# Side-chain substitutions in a nanobody against the RQC P-site tRNA stabilizing factor

The site on the RQC P-site tRNA stabilizing factor from unclassified Nitrospirota posed a problem of mixed chemistry. Its helices, strands and loops placed charged side chains, mostly basic, among nonpolar ones, so a binder had to cover hydrophobic surface while accommodating the charges beside it. All structures and binding effects described here were computed rather than measured, and they may be mistaken.

Target sequence: MRLDLFLKTARLVKRRVVAQSLCEAGRVLVNGREARSSREIRTGDRIAVHYAARTVDIEVLIVPERPGRMNSPDLYRVLSETRVSGGEEPWKRSPS

Starting nanobody: QVQLVESGGGLVQAGGSLRLSCTASGYPFSLMTMAWYRQAPGKERELVAAISRDGETDYADSVKGRFTISRDNTKNTVSLQMDSLKPEDTAVYYCNAYVSDDVRGSSETFWGQGTQVTVSS

Predicted complex (target, then binder):
Amino acid sequence: MRLDLFLKTARLVKRRVVAQSLCEAGRVLVNGREARSSREIRTGDRIAVHYAARTVDIEVLIVPERPGRMNSPDLYRVLSETRVSGGEEPWKRSPS
Amino acid sequence: QVQLVESGGGLVQAGGSLRLSCTASGYPFSLMTMAWYRQAPGKERELVAAISRDGETDYADSVKGRFTISRDNTKNTVSLQMDSLKPEDTAVYYCNAYVSDDVRGSSETFWGQGTQVTVSS
Repeated sequence: MRLDLFLKTARLVKRRVVAQSLCEAGRVLVNGREARSSREIRTGDRIAVHYAARTVDIEVLIVPERPGRMNSPDLYRVLSETRVSGGEEPWKRSPS
Repeated sequence: QVQLVESGGGLVQAGGSLRLSCTASGYPFSLMTMAWYRQAPGKERELVAAISRDGETDYADSVKGRFTISRDNTKNTVSLQMDSLKPEDTAVYYCNAYVSDDVRGSSETFWGQGTQVTVSS
């Protein structure tokens, strides 16, 4: 399954074109490397998504053959999630 | 971080024109809904014009036919062309970006520092 379709199917983005734009901007990492929207995703892949004010890091558990056959929460697990505070240079957030 | 920088404000005589510009950085501009707001002294901040990601526009009734919002995704800019300016258009004008692509979190808004527009009679 393509990275952009996986992100939409997993409901990590609202629309597939959002996933494509984020990939183009270098805001999606697969296994620590910037990935194209066309990248083939496999079980065990680690995906980091850098949203406007949040970063979400996940591990792929299931790659469905077709979208909508499984519940979105079953496709991955969250490894970490961080929020970036406002301002020109965000302060590092203490773990809690 | 999303950063918005306005320019193009100043002093102009009634009936004149100004063009405001706002440059966005720190997030894909094509994913932002852009808007201009204004705040006159002693008044609440009000929406002036908005432009969606796909270029659809909306305007406050008080500026329809006089103001034109546009965007250039290649330059990461949104602009407000203000024609037939009136003294009641005097305000600080703020660039605004709206992002709602994070399904796991709430939508976010970002503001520029503002640029002063003064229309003398």

Residues were numbered sequentially along each chain, not by an antibody scheme. Every substitution was made in the nanobody, and each round was compared with the current lead, initially the starting design.

## 1. Y27->R and R104->K

Substituting Y27->R in CDR1 and R104->K in CDR3 weakened predicted binding. Binder Y27 had rested against target L22, R27, Y51 and A52. Binder R104, although near the like charge of target R54, had touched target L12, hydrogen-bonded to Y76 and formed a salt bridge with E81. The variant could not be placed reliably. Arginine at position 27 may have been repelled by target R27, and lysine may have reproduced the polar contacts at 104 poorly.

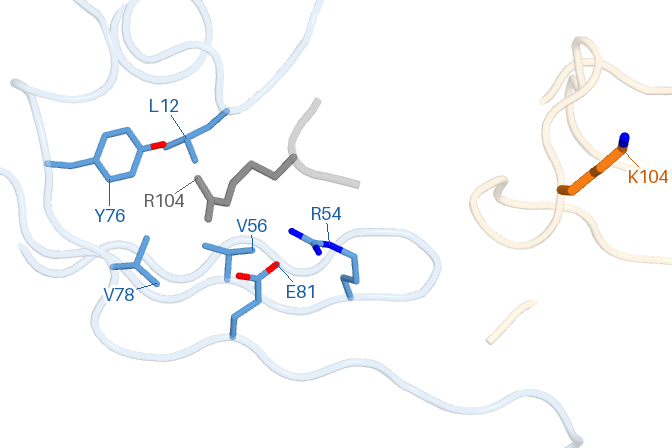
R104->K laid onto the earlier pose near target L12, R54, Y76 and E81, with the old side chain gray, the new one orange and target residues blue. Here and below, any dashes link polar atoms that lie close in one sampled model; the text counts only contacts that most of the models share.

## 2. Y27->W and P28->M

The CDR1 pair Y27->W and P28->M underperformed the starting design in silico. Binder P28 had sat against A25 in a target helix, next to the surface covered by the tyrosine. No dependable pose emerged. Tryptophan may have been too bulky despite being aromatic, or losing proline may have loosened the loop.

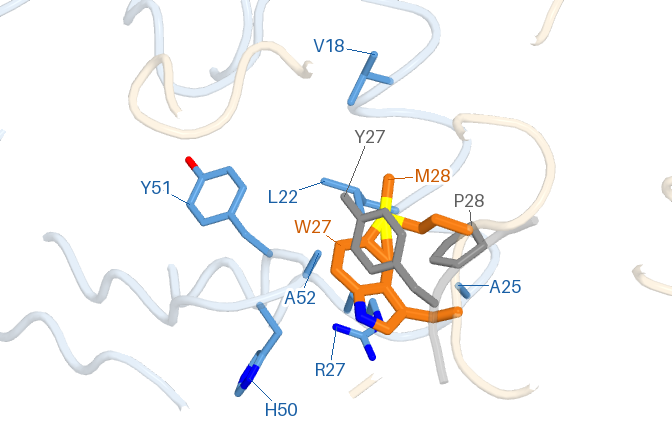
Y27->W and P28->M laid onto the earlier pose, with target L22, A25, R27, Y51 and A52.

## 3. L31->G and S100->E

With L31->G in CDR1 and S100->E in CDR3, predicted binding was weaker. Binder L31 had covered the helical target residues V18, S21 and L22, while binder S100 had made a backbone hydrogen bond to target K14. The new contacts were uncertain. Glycine removed a nonpolar side chain, a likely cost that any attraction between glutamate and target K14 apparently did not repay.

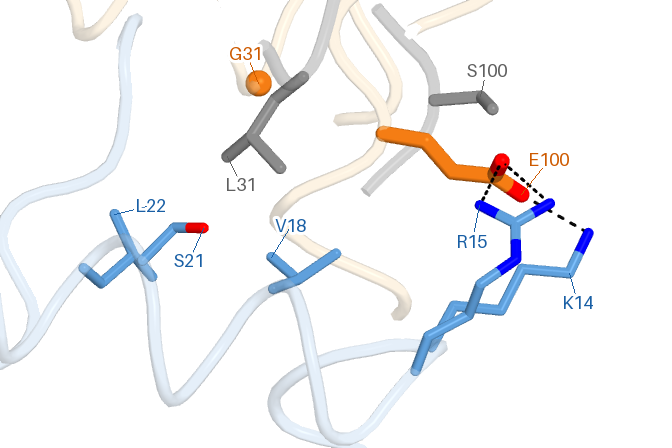
L31->G and S100->E with target K14, R15, V18, S21 and L22.

## 4. R104->M and E108->W

The CDR3 substitutions R104->M and E108->W gave weaker predicted binding. Methionine could not replace the salt bridge from binder R104 to target E81, and tryptophan added a large ring where binder E108 had met target A53. Either change could have been responsible, and the modelled complex was too uncertain to distinguish them.

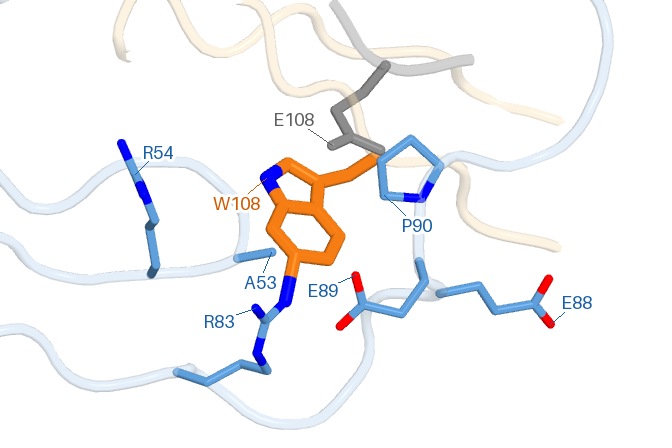
E108->W with target A53, R54, R83, E88, E89 and P90.

## 5. S30->N and S100->Y

A variant carrying S30->N in CDR1 and S100->Y in CDR3 underperformed in silico, leaving the starting design as the current lead. Binder S30 had only grazed target S21, and the hydrogen bond from binder S100 to target K14 had involved the backbone. Both replacements were larger, but without a trustworthy pose the contacts did not explain the loss.

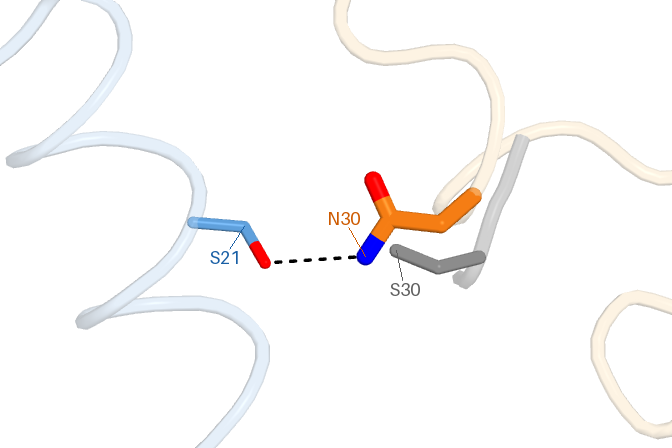
S30->N beside target S21.

## 6. S100->Y and V103->P

Combining S100->Y with V103->P in CDR3 made predicted binding much stronger, and the variant became the current lead. Binder V103 had touched target R11 and K14, whereas proline lay along the whole loop segment of R11, L12, V13 and K14. Binder Y100 lost the serine's backbone hydrogen bond and only brushed target K14. Binder D101 left target V18 for Y51 and a hydrogen bond to the A52 backbone, while binder R104 lost its hydrogen bond to target Y76.

Proline restricts the backbone and may have held CDR3 in a shape complementary to the target loop. Its contribution was not separated from that of tyrosine, however.

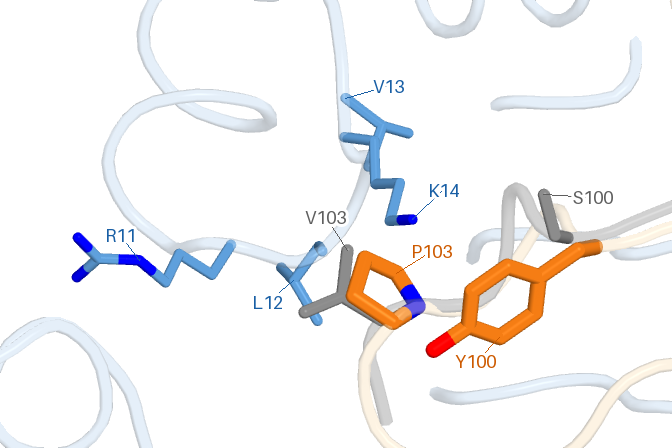
V103->P and S100->Y with target R11, L12, V13 and K14.

## 7. D102->Y and R104->Y

Predicted binding became much weaker after D102->Y and R104->Y. In the current lead, binder D102 had contacted target Y51 and formed a salt bridge with R54, while binder R104 had contacted target L12 and V56 and paired with E81. Each also lay near the other's partner, which shared its charge. The variant had no reliable placement, plausibly because neutral rings erased this reciprocal pairing with the target's strands.

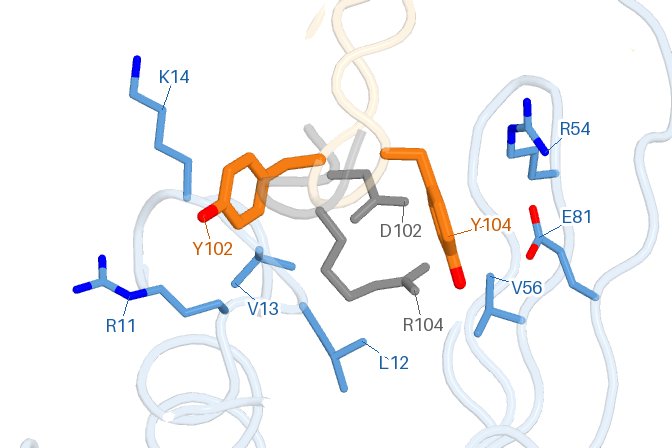
D102->Y and R104->Y with target residues including L12, R54, V56 and E81.

## 8. G26->Q

The single CDR1 substitution G26->Q left predicted binding essentially unchanged and was not carried forward. The pose shifted, but the backbone hydrogen bond from binder position 26 to target R27 persisted. A main-chain contact needs no particular side chain, which probably explained the tolerance.

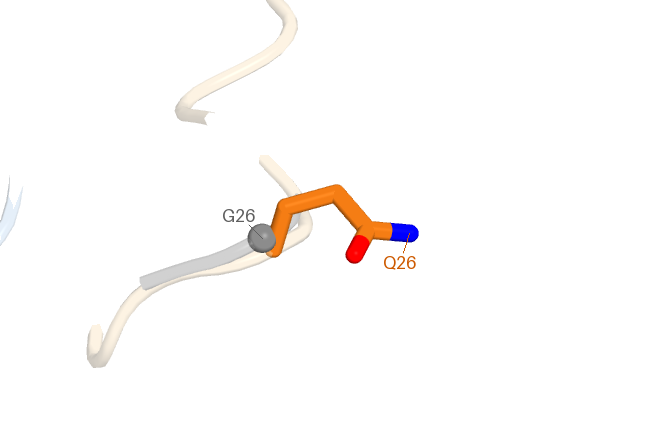
G26->Q, with no target residue close enough to be drawn.

## 9. S52->R and Y100->S

Introducing S52->R in CDR2 together with the reversion Y100->S weakened predicted binding. Binder S52 had made no steady contact, and arginine only skimmed target W91. Binder S100 regained its backbone hydrogen bond to target K14 and hydrogen-bonded to it further. Elsewhere, binder A35 and L47 met target P90, and binder D58 met target W91.

Against these gains, binder D101 lost its bond to the target A52 backbone, and binder R104 lost contact with target V56. The added contacts near the target's C-terminus may have been worth less than those that CDR3 gave up.

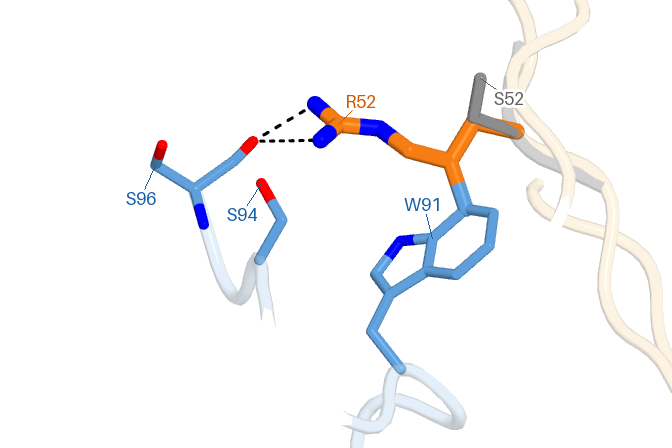
S52->R with target W91, S94 and S96, the old binder laid onto the new pose.

## 10. M32->L

The CDR1 variant M32->L outperformed the current lead in silico and replaced it. Neither methionine nor leucine made steady contact with the target, so direct contacts did not account for the gain. The pose shifted, and the less flexible leucine may have acted indirectly by changing how CDR1 was supported.

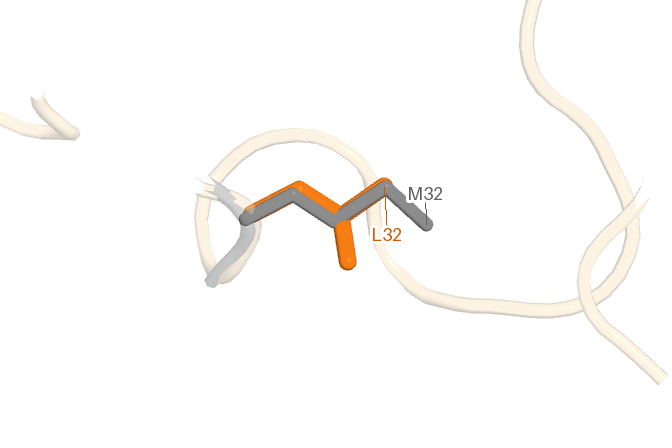
M32->L, with no target residue near enough to appear.

## 11. E56->G

Predicted binding was weaker with E56->G in CDR2, and the glutamate was kept. Position 56 did not engage the target consistently in either design. Glycine may have made the loop more flexible, but the contacts offered no explanation.

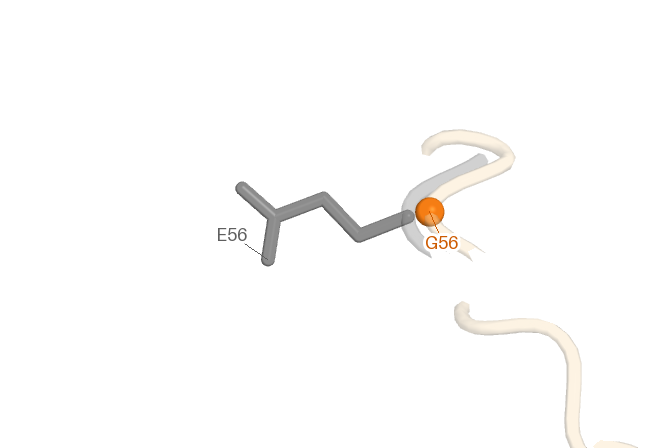
E56->G, with no target residue within drawing distance.

## 12. Y27->G and F110->Q

The combination of Y27->G in CDR1 and F110->Q in CDR3 underperformed by a wide margin in silico. Binder Y27 had lain against target L22, R27 and A52, and binder F110 had also reached A52. The variant's position on the target was unresolved. Removing both rings probably stripped nonpolar cover from the area around target A52, although their separate contributions remained unknown.

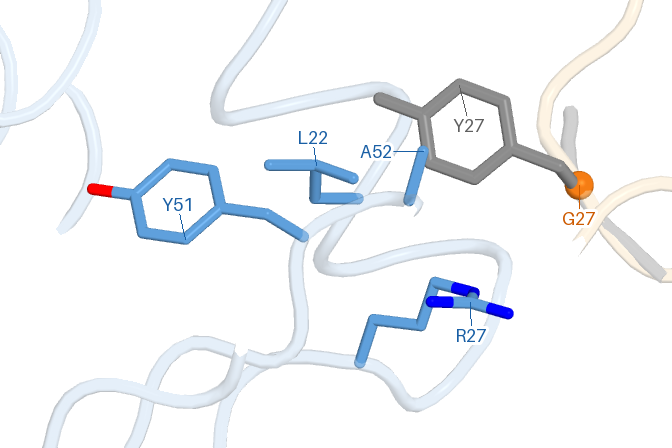
Y27->G laid onto the earlier pose, with target L22, R27, Y51 and A52.

## 13. R104->Y

On its own, R104->Y made predicted binding much weaker. Binder R104 had touched target V56 and formed a salt bridge with E81, despite the nearby positive charge of target R54. The tyrosine variant yielded no credible pose. This round isolated position 104 and suggested that arginine's reach and charged, hydrogen-bonding tip outweighed any repulsion. That reading also fitted the earlier paired substitutions involving lysine, methionine and tyrosine.

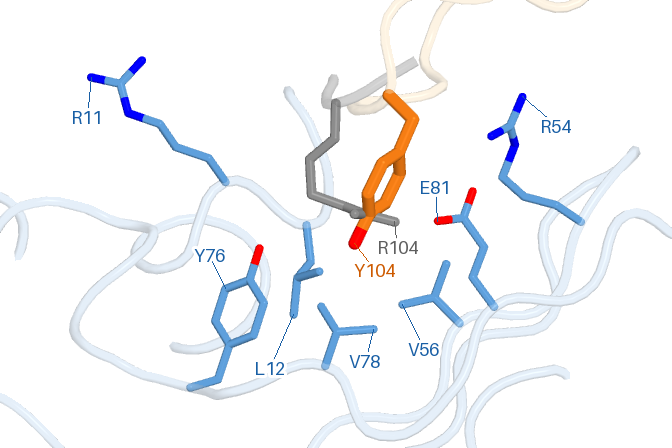
R104->Y with target L12, R54, V56, Y76, V78 and E81.

## 14. R53->S and S107->A

Together, R53->S in CDR2 and S107->A in CDR3 strengthened predicted binding, and both entered the current lead. Binder R53 had been close to target R15, whereas serine made no steady contact. Position 107 had no lasting target contact before or after. Relief of repulsion between the arginines was the simplest inference, though an indirect effect of alanine could not be excluded.

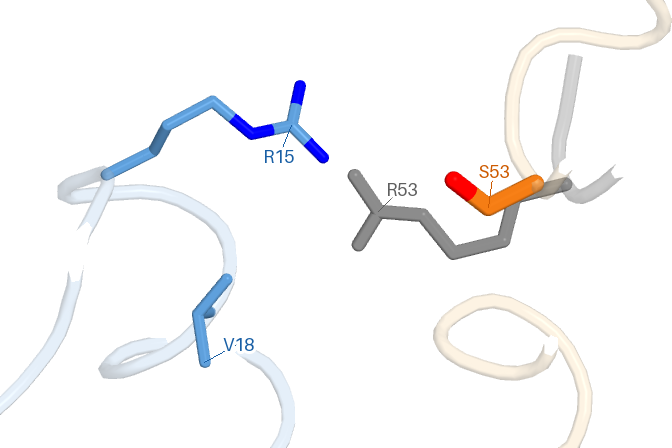
R53->S with target R15 and V18.

## 15. Y27->G and P103->K

Much weaker predicted binding followed Y27->G and P103->K. Binder Y27 had contacted target L22, R27, Y51 and A52, and binder P103 had followed the target loop from R11 to K14. The new arrangement could not be established. Glycine removed the aromatic surface, while lysine gave up proline's rigidity and may have been repelled by target R11 and K14.

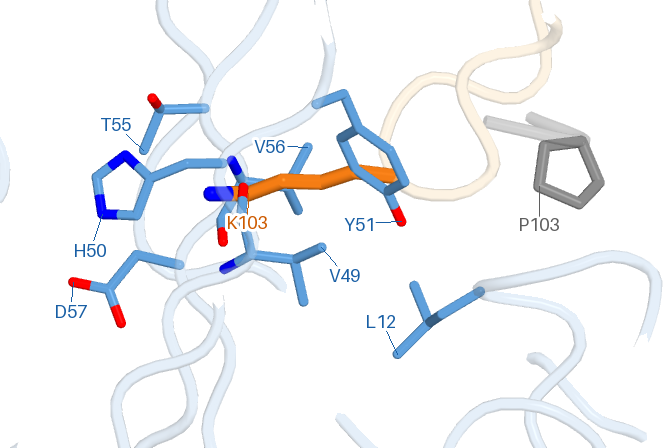
P103->K laid onto the earlier pose, with target residues including L12, V49, Y51 and V56.

## 16. Y100->E and P103->E

The variant with Y100->E and P103->E greatly underperformed the current lead in silico. Binder Y100 had by then settled against target K14, and glutamate replaced that contact with a salt bridge. Binder E103 still touched target R11, V13 and K14 but lost L12, and the pose shifted. Matching the charge of this basic loop apparently did not compensate for lost shape and nonpolar contact.

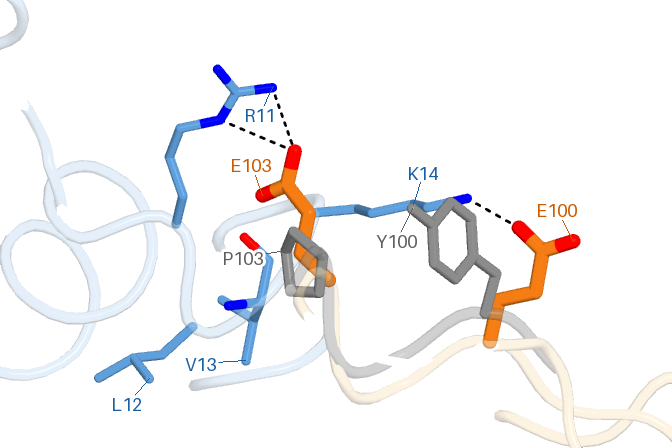
Y100->E and P103->E with target R11, L12, V13 and K14.

## The final design and what the predictions favored

The best design overall came from round 14. It carried M32->L, R53->S, S100->Y, V103->P and S107->A, and its predicted binding was much stronger than that of the starting nanobody, with a confidently modelled interface.

Final nanobody: QVQLVESGGGLVQAGGSLRLSCTASGYPFSLLTMAWYRQAPGKERELVAAISSDGETDYADSVKGRFTISRDNTKNTVSLQMDSLKPEDTAVYYCNAYVYDDPRGSAETFWGQGTQVTVSS

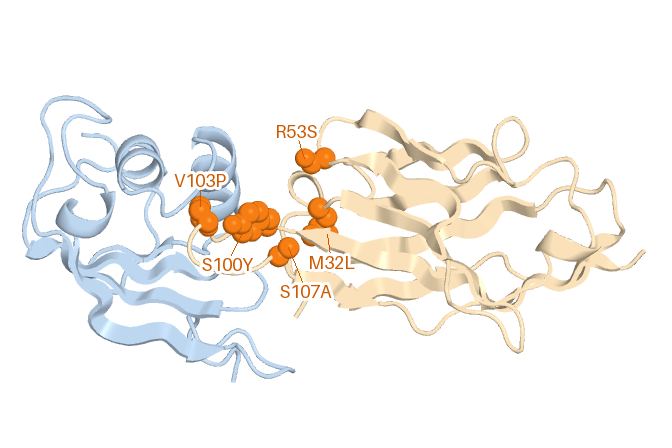
The whole final complex, with the target pale blue, the binder pale orange and the side chains that differ from the start as orange spheres.

The predictions favored an interface carried by CDR1 and CDR3. In CDR1, this meant tyrosine at 27 against target L22, R27, Y51 and A52, with nonpolar binder P28 and L31 along the neighboring helix. These positions were only changed in pairs, so their individual importance was inferred. Position 26 bonded through its backbone and tolerated glutamine.

In CDR3, the favored combination was proline at 103 along target R11 to K14 and tyrosine at 100 against target K14. Binder D101 hydrogen-bonded to the backbone of target A52, which binder F110 also covered. Charged residues suited positions with a specific partner: binder D102 with target R54, binder E108 with target R83 and, with the most direct support, binder R104 with target E81. Away from the contacts, leucine was preferred to methionine at 32, and glutamate to glycine at 56.

The predictions argued against stripping the large CDR1 side chains, replacing binder R104 or keeping a positive charge near target R15. They also disfavored the variants with either charge at position 103, even when a new salt bridge formed nearby.